The starting design was a 68-residue, three-helix minibinder set against a largely helical face of the putative pre-16S rRNA nuclease from Bacillus subtilis. All structures and binding effects described here came from computation, not experiment.

Target sequence: MRILGLDLGTKTLGVALSDEMGWTAQGIETIKINEAEGDYGLSRLSELIKDYTIDKIVLGFPKNMNGTVGPRGEASQTFAKVLETTYNVPVVLWDERLTTMAAEKMLIAADVSRQKRKKVIDKMAAVMILQGYLDSLN

Starting binder: SYEERFKIGRTIVLSSESQELKAELKRIVIEFKKLDARGPNDPDVIAEKARIGNGFADKALDYVKENQ

Computed backbone of the complex, before any changes:
């Protein structure tokens, strides 16, 4: 029984999966998508998770820094409904703003270049979302 | 705080390909559980967790710098 973590972008879908105990997240894949054309990569996602039983999906919920919901947050809300219909499991929207902000500050303090910071944060986004949720359960 | 730094370092490592750092993370998680069993608010426990957590965060940051 596993928990699936997703990071929806306009051109990518980040995928992370919990361990069986629900303690740690593992990055699985970044799927290429095209949100504008309604291609959310669900065929590939289904293939990646076919050997697991998914109990719940955690989807990133990007809000503006003032806490309001912008277009990316609305896109996530819409995608949550698509996921619920497609996979018939609960979908939790998870706000990762504070974790992302803290990660950026730490990378800046370590003198990591802007280009590397973006690459690292993009690579770990689905893991940050899922791991943040898993930590909240304890 | 060391907790925030450790959590970020953990996430860097979990999204990486470094099996060495992932193995170290597993050992640290076990060690943190042992330390917490001695009293999570004990100043010696907090100090030791801070030392271990900050050290791991530094290693995760070094990994980022070295592996672009």
């Amino acid at each position: 029984m596993r928990i699936l973590g997703l990071d929806l972008g306009t051109k990518t879908l980040g995928v992370a999966l919990s361990d069986e105990m629900g303690w740690t997240a593992q990055g699985i894949e970044t799927i290429k998508i095209n949100e504008a054309e309604g291609d959310y990569g669900l065929s590939r996602l289904s293939e990646l998770i076919k050997d697991y039983t998914i109990d719940k999906i955690v989807l990133g919920f990007p809000k503006n820094m003032n806490g309001t919901v912008g277009p990316r947050g609305e896109a996530s809300q819409t995608f949550a409904k698509v996921l619920e219909t497609t996979y018939n499991v609960p979908v939790v929207l998870w706000d990762e703003r504070l974790t992302t902000m803290a990660a950026e500050k730490m990378l800046i303090a370590a003198d990591v270049s802007r280009q590397k910071r973006k690459k690292v944060i993009d690579k770990m986004a689905a893991v940050m979302i899922l791991q943040g949720y898993l930590d909240s359960l304890n | 705080s060391y907790e925030e730094r450790f959590k970020i370092g953990r996430t860097i490592v979990l999204s990486s390909e470094s099996q060495e750092l992932k193995a170290e993370l597993k050992r640290i998680v076990i060690e943190f559980k042992k330390l917490d069993a001695r009293g999570p608010n004990d100043p010696d426990v907090i100090a030791e967790k801070a030392r271990i957590g900050n050290g791991f965060a530094d290693k995760a940051l070094d990994y980022v710098k070295e592996n672009q």

Binder helix 1 ran along the target's A102, A103, M106, M124, V127 and M128, with a salt bridge to target D135 beside that hydrophobic surface. Helix 3 covered the target's M106, A110, V112 and V120. Each candidate was built on and compared with the reference, meaning the best design up to that point. Residues below belong to the binder unless marked as the target's.

The first candidate combined I12V, L61M and V64E. I12 had touched target M124, L61 target M106 and A110, and V64 target V112 and V120. With these substitutions, the binder was predicted to bind less avidly. V12 and M61 kept the old partners, and M61 added target L107. E64 paired with target K116 but left target V112, while K65 lost its hydrogen bond to the target's A110 backbone. A charge may have suited that greasy patch poorly, though no substitution was isolated.

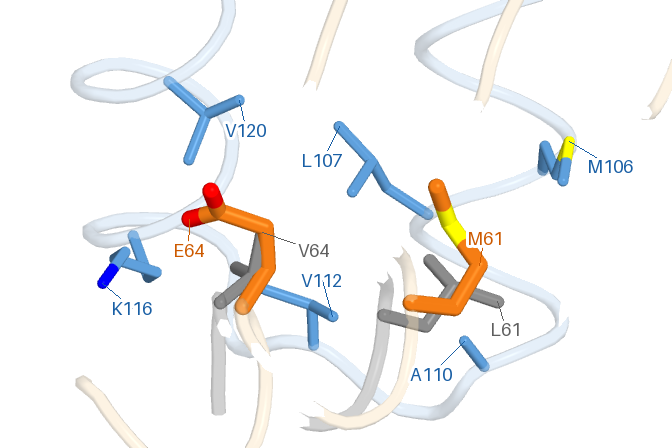
L61M and V64E near target M106, A110, V112 and K116, with old side chains gray, new ones orange and target residues blue. Here and below, any dashes link polar atoms that lie close in one sampled model; only those that persist from model to model count as bonds in the text.

Next came T11N and S15A. Both original residues had rested on target M124 and V127, and T11 also on target M128. In the model, the pair rendered the binder more potent at binding, and this became the reference. N11 lay against target V127 and Q131, A15 kept serine's partners, and L14 settled onto target T24, A25 and V127. Alanine plausibly suited a nonpolar spot better than a hydroxyl did, but the credit belonged to the pair.

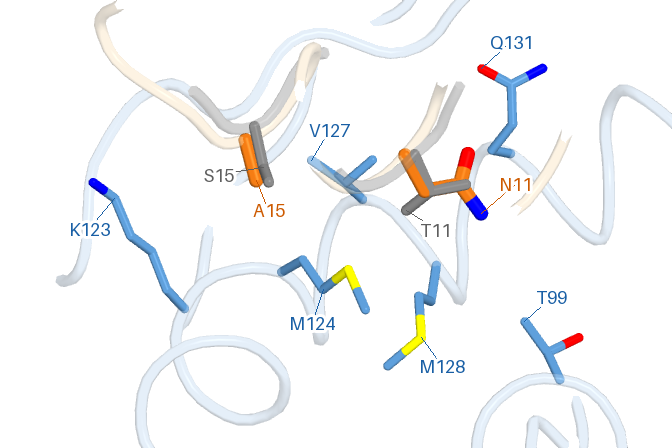
T11N and S15A beside target M124, V127, M128 and Q131.

N11R and I12G replaced the asparagine on target V127 and Q131 and the isoleucine on target M124. All told, this variant was expected to bind far more weakly. It could not be placed reliably on the target, so there were no contacts to interpret. Glycine may have cost packing and helix stability, and arginine may have crowded the interface.

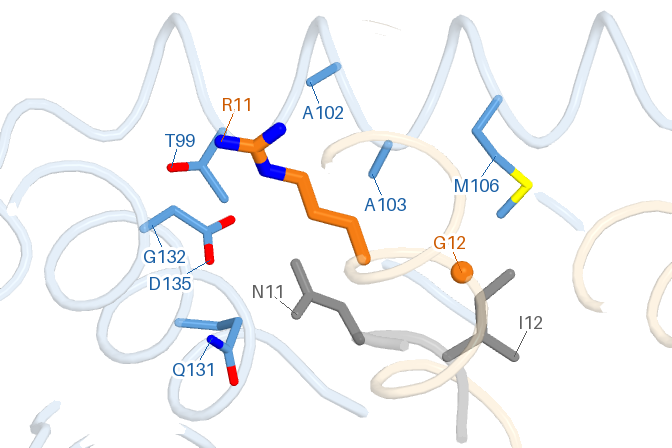
N11R and I12G with target A102, A103, M106 and Q131.

Another candidate carried E17N, K22Q and K65F. E17 had grazed target K123, K22 had hydrogen-bonded to target Q26, and K65 had made hydrogen bonds with target A110 and K116 while touching target V112. The model suggested that these changes left affinity lower than before. The binder sat differently, with F65 on target G27, I28, E29, K123 and V127, Q22 on target M128, and N17 free. Losing the lysines' hydrogen bonds may have loosened the original arrangement.

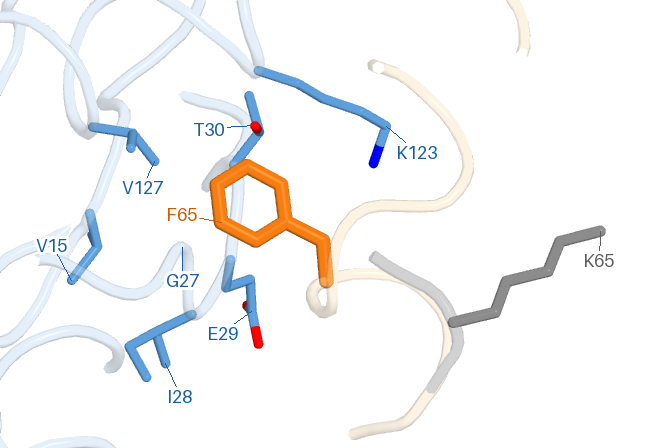
K65F near target G27, I28, E29 and V127, with the old binder laid onto the new pose.

E4W, A15Y and N67E were tried together. A15 had nestled against target M124 and V127, whereas E4 and N67 had only brushed target A102 and K116, respectively. For predicted binding, the combination was very harmful. No dependable complex emerged. Tyrosine was perhaps too large for alanine's space, although the other changes could have contributed.

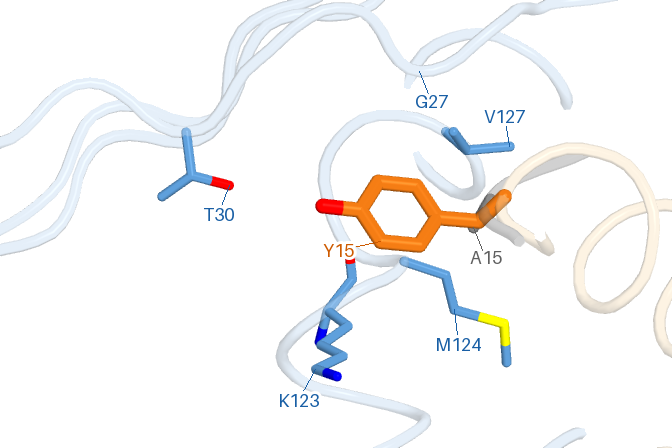
A15Y with target G27, K123, M124 and V127.

R10M changed the arginine that had leaned on target Q131 and formed the salt bridge with target D135. Our calculations indicated that it strongly disfavored complex formation. M10 found no lasting partner, N11 lost target Q131, and L14 lost target T24 and A25. K7 picked up a salt bridge to target D135, apparently a poor replacement, which suggested that arginine helped seat helix 1 as well as supplying charge.

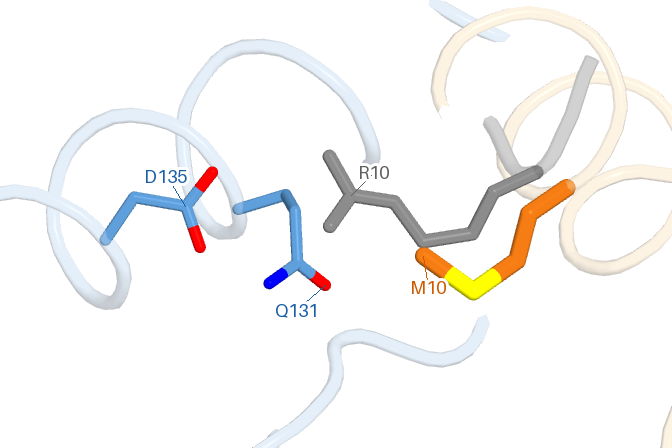
R10M beside target Q131 and D135.

K7Q, R10N and K33I altered that same arginine, the lysine that had skimmed target D135, and the lysine lying on target W23. With all three, the binder was expected to bind much less avidly. Its position on the target was unresolved. Removing both positive charges near target D135 was a plausible cause, consistent with R10M, but K33I's share was unknown.

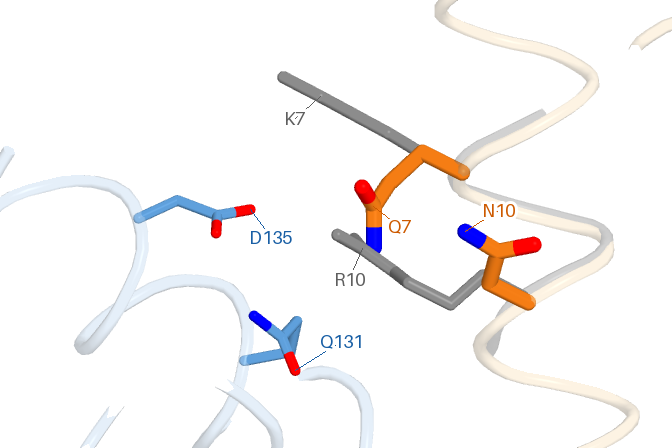
R10N and K7Q with target Q131 and D135.

I8E put an acid where isoleucine had covered target A102, A103 and M106. It rendered the modelled binder less potent at binding. E8 still reached target A102 and M106 but not A103, R5 came off target M106, and N11 traded target V127 and Q131 for M128. Alanine and methionine side chains offer a carboxylate nothing in exchange for shedding water, which probably explained the drop.

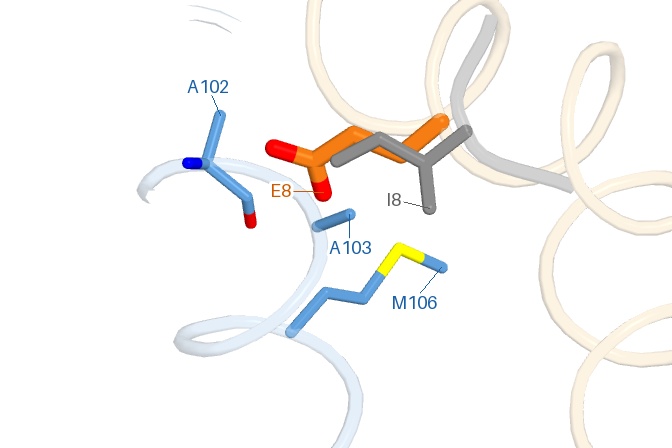
I8E against target A102, A103 and M106.

K26Y changed a helix 2 lysine that had no persistent contact with the target. All told, the K26Y variant was computed to bind more strongly, and it became the reference. Y26 lay against target W23. Packing between aromatic rings likely outweighed the hydrogen bonds that L14 and K22 no longer made to target Q26.

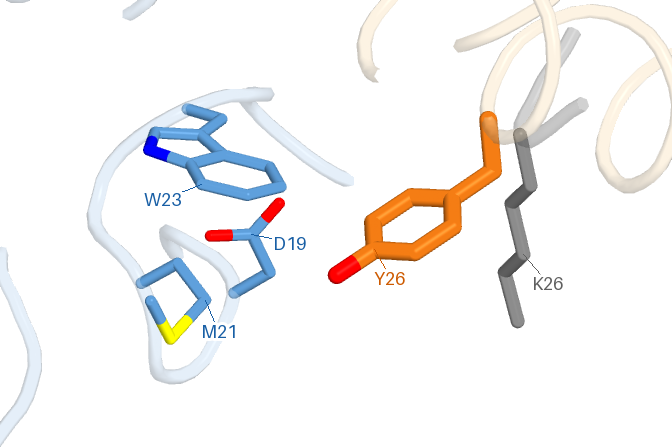
K26Y near target D19, M21 and W23.

Y2W, I8V and Q68M followed. Y2 had lacked a regular partner, I8 had sat on target A102, A103 and M106, and Q68 had just reached target K116. The model suggested that the trio left affinity slightly higher, and all three were carried forward. W2 remained unengaged, V8 kept isoleucine's partners, and M68 met target V120 and K123. Extra nonpolar packing at the C-terminus was one possible explanation, never tested separately.

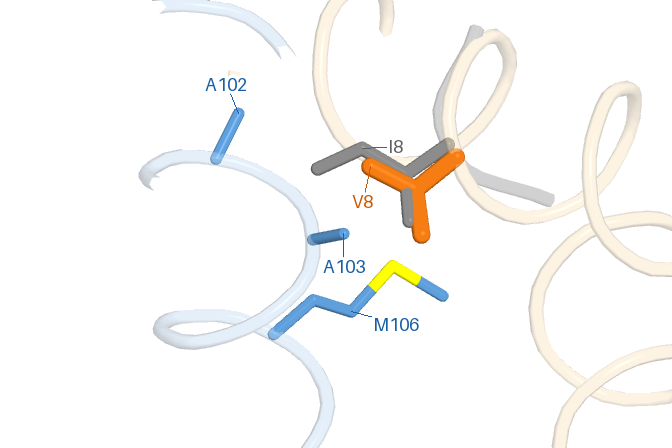
I8V against target A102, A103 and M106.

I12W, K33F and A57M replaced residues that had touched target M124, target W23 and, faintly, target M106, respectively. For computed binding, this set was severely harmful. The model offered no trustworthy placement. Tryptophan may have overfilled the space beside target M124, or the combined bulk may have disturbed the binder's own helix packing.

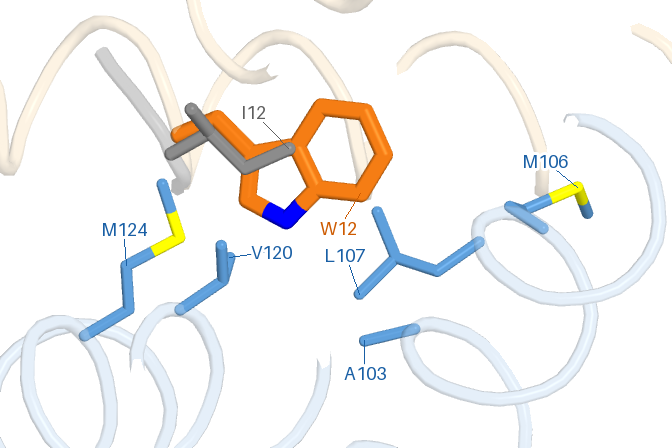
I12W among target A103, M106, L107, V120 and M124.

Y26I exchanged the tyrosine on target W23 for a branched aliphatic residue. Our calculations indicated that this disfavored complex formation. I26 lost the tryptophan and only brushed target T24. Since neither lysine nor isoleucine had engaged target W23 from here, the ring's reach and flat face seemed to matter more than hydrophobicity alone.

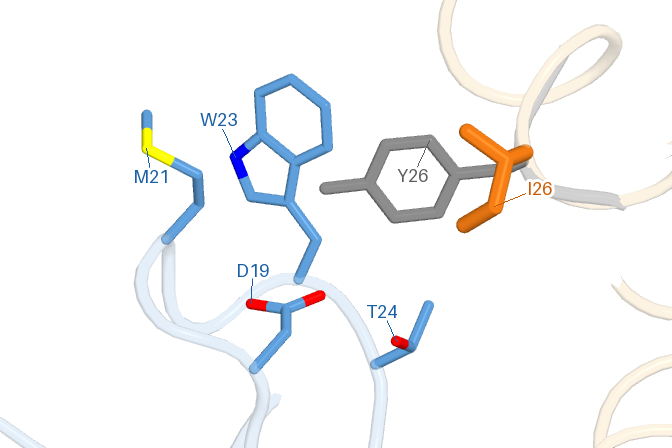
Y26I near target D19, M21, W23 and T24.

N41D altered a loop residue with no stable target contact. With N41D, the binder was predicted to bind about as before, and the reference stayed. D41 was likewise unengaged. Elsewhere, Y26 gained contacts with target T24 and Q26, while the losses included L14's backbone hydrogen bond with target G27. These shifts may have been minor or may have offset one another.

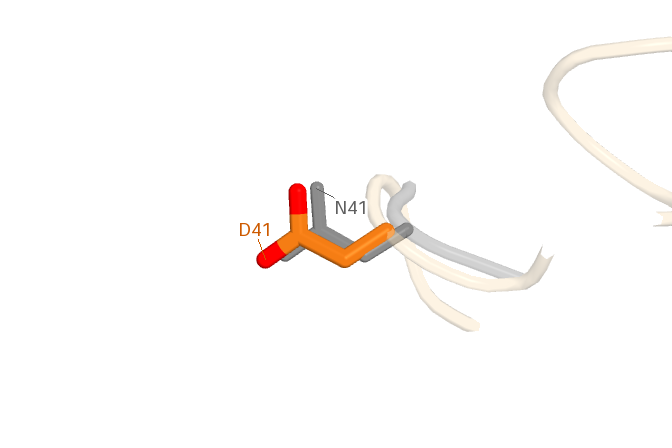
N41D, with no target residue close enough to draw.

A15M lengthened the side chain facing target M124 and V127. By the calculation, it rendered the binder less potent at binding. M15 touched target K123 and M124 but left V127. L14 lost its hydrogen bond to target G27, and E17 and M68 both lost target K123. Together with the alanine and tyrosine candidates, this suggested that a small residue let helix 1 sit close.

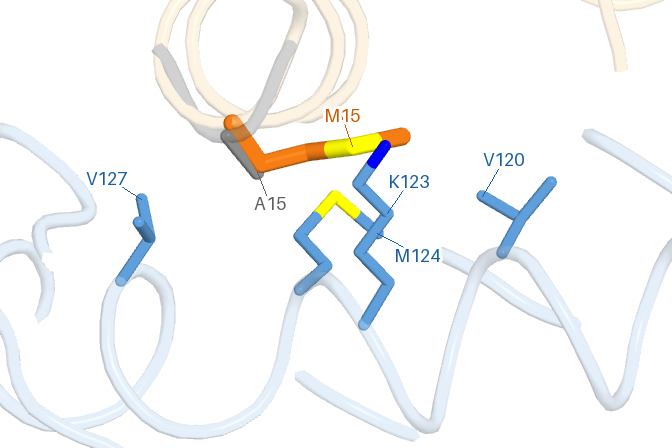
A15M beside target V120, K123, M124 and V127.

E17Y replaced a loop glutamate that had formed a salt bridge with target K123. For predicted binding, it was essentially inconsequential, and it was not kept. Y17 only skimmed that lysine, but the A15 backbone gained a hydrogen bond to it and I30 reached target W23. The salt bridge was perhaps worth little, or the new contacts made up for it.

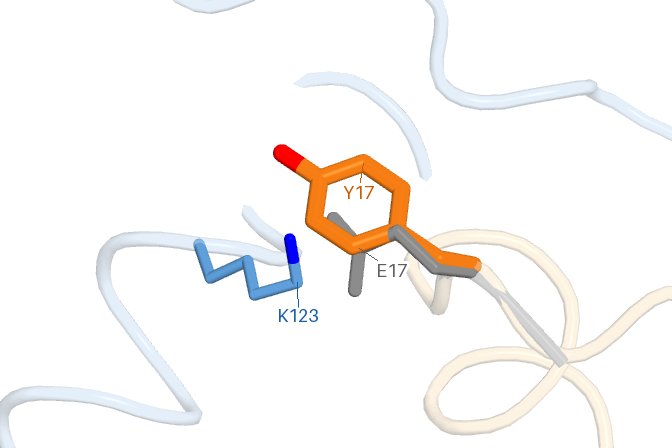
E17Y next to target K123.

The best design overall carried Y2W, I8V, T11N, S15A, K26Y and Q68M. It was predicted to bind far better than the start, with a confidently modelled interface.

Final binder: SWEERFKVGRNIVLASESQELKAELYRIVIEFKKLDARGPNDPDVIAEKARIGNGFADKALDYVKENM

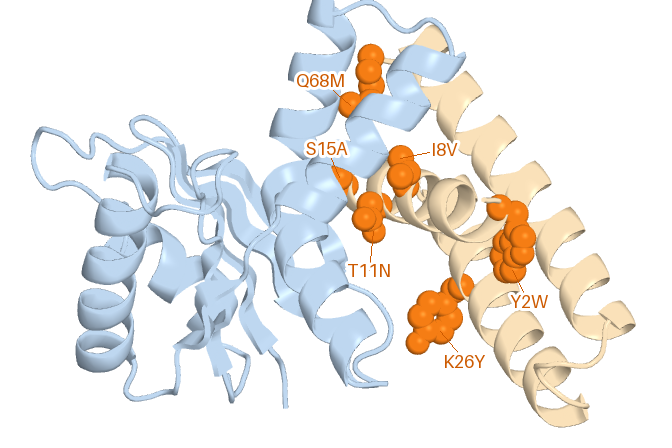
The final complex, with the target pale blue, the binder pale orange and side chains that differ from the start as orange spheres.

The predictions favored a closely seated helix 1, with valine or isoleucine at position 8, isoleucine at 12, and asparagine at 11 together with a small alanine at 15. R10 tied this helix to target D135, and L14 lay along target T24 to G27. An aromatic residue at 26 was preferred against target W23, joined by V29 and K33. L61, V64, K65 and M68 covered the target from M106 to K123 through nonpolar packing and hydrogen bonds involving backbone, while positions 17 and 41 tolerated the single changes tried. The clearest things to avoid were losing R10, an acid at 8, bulk at 15 and giving up the ring at 26. Resizing 12, charging 64 and placing phenylalanine at 65 also looked unfavorable, though only on evidence from combined substitutions.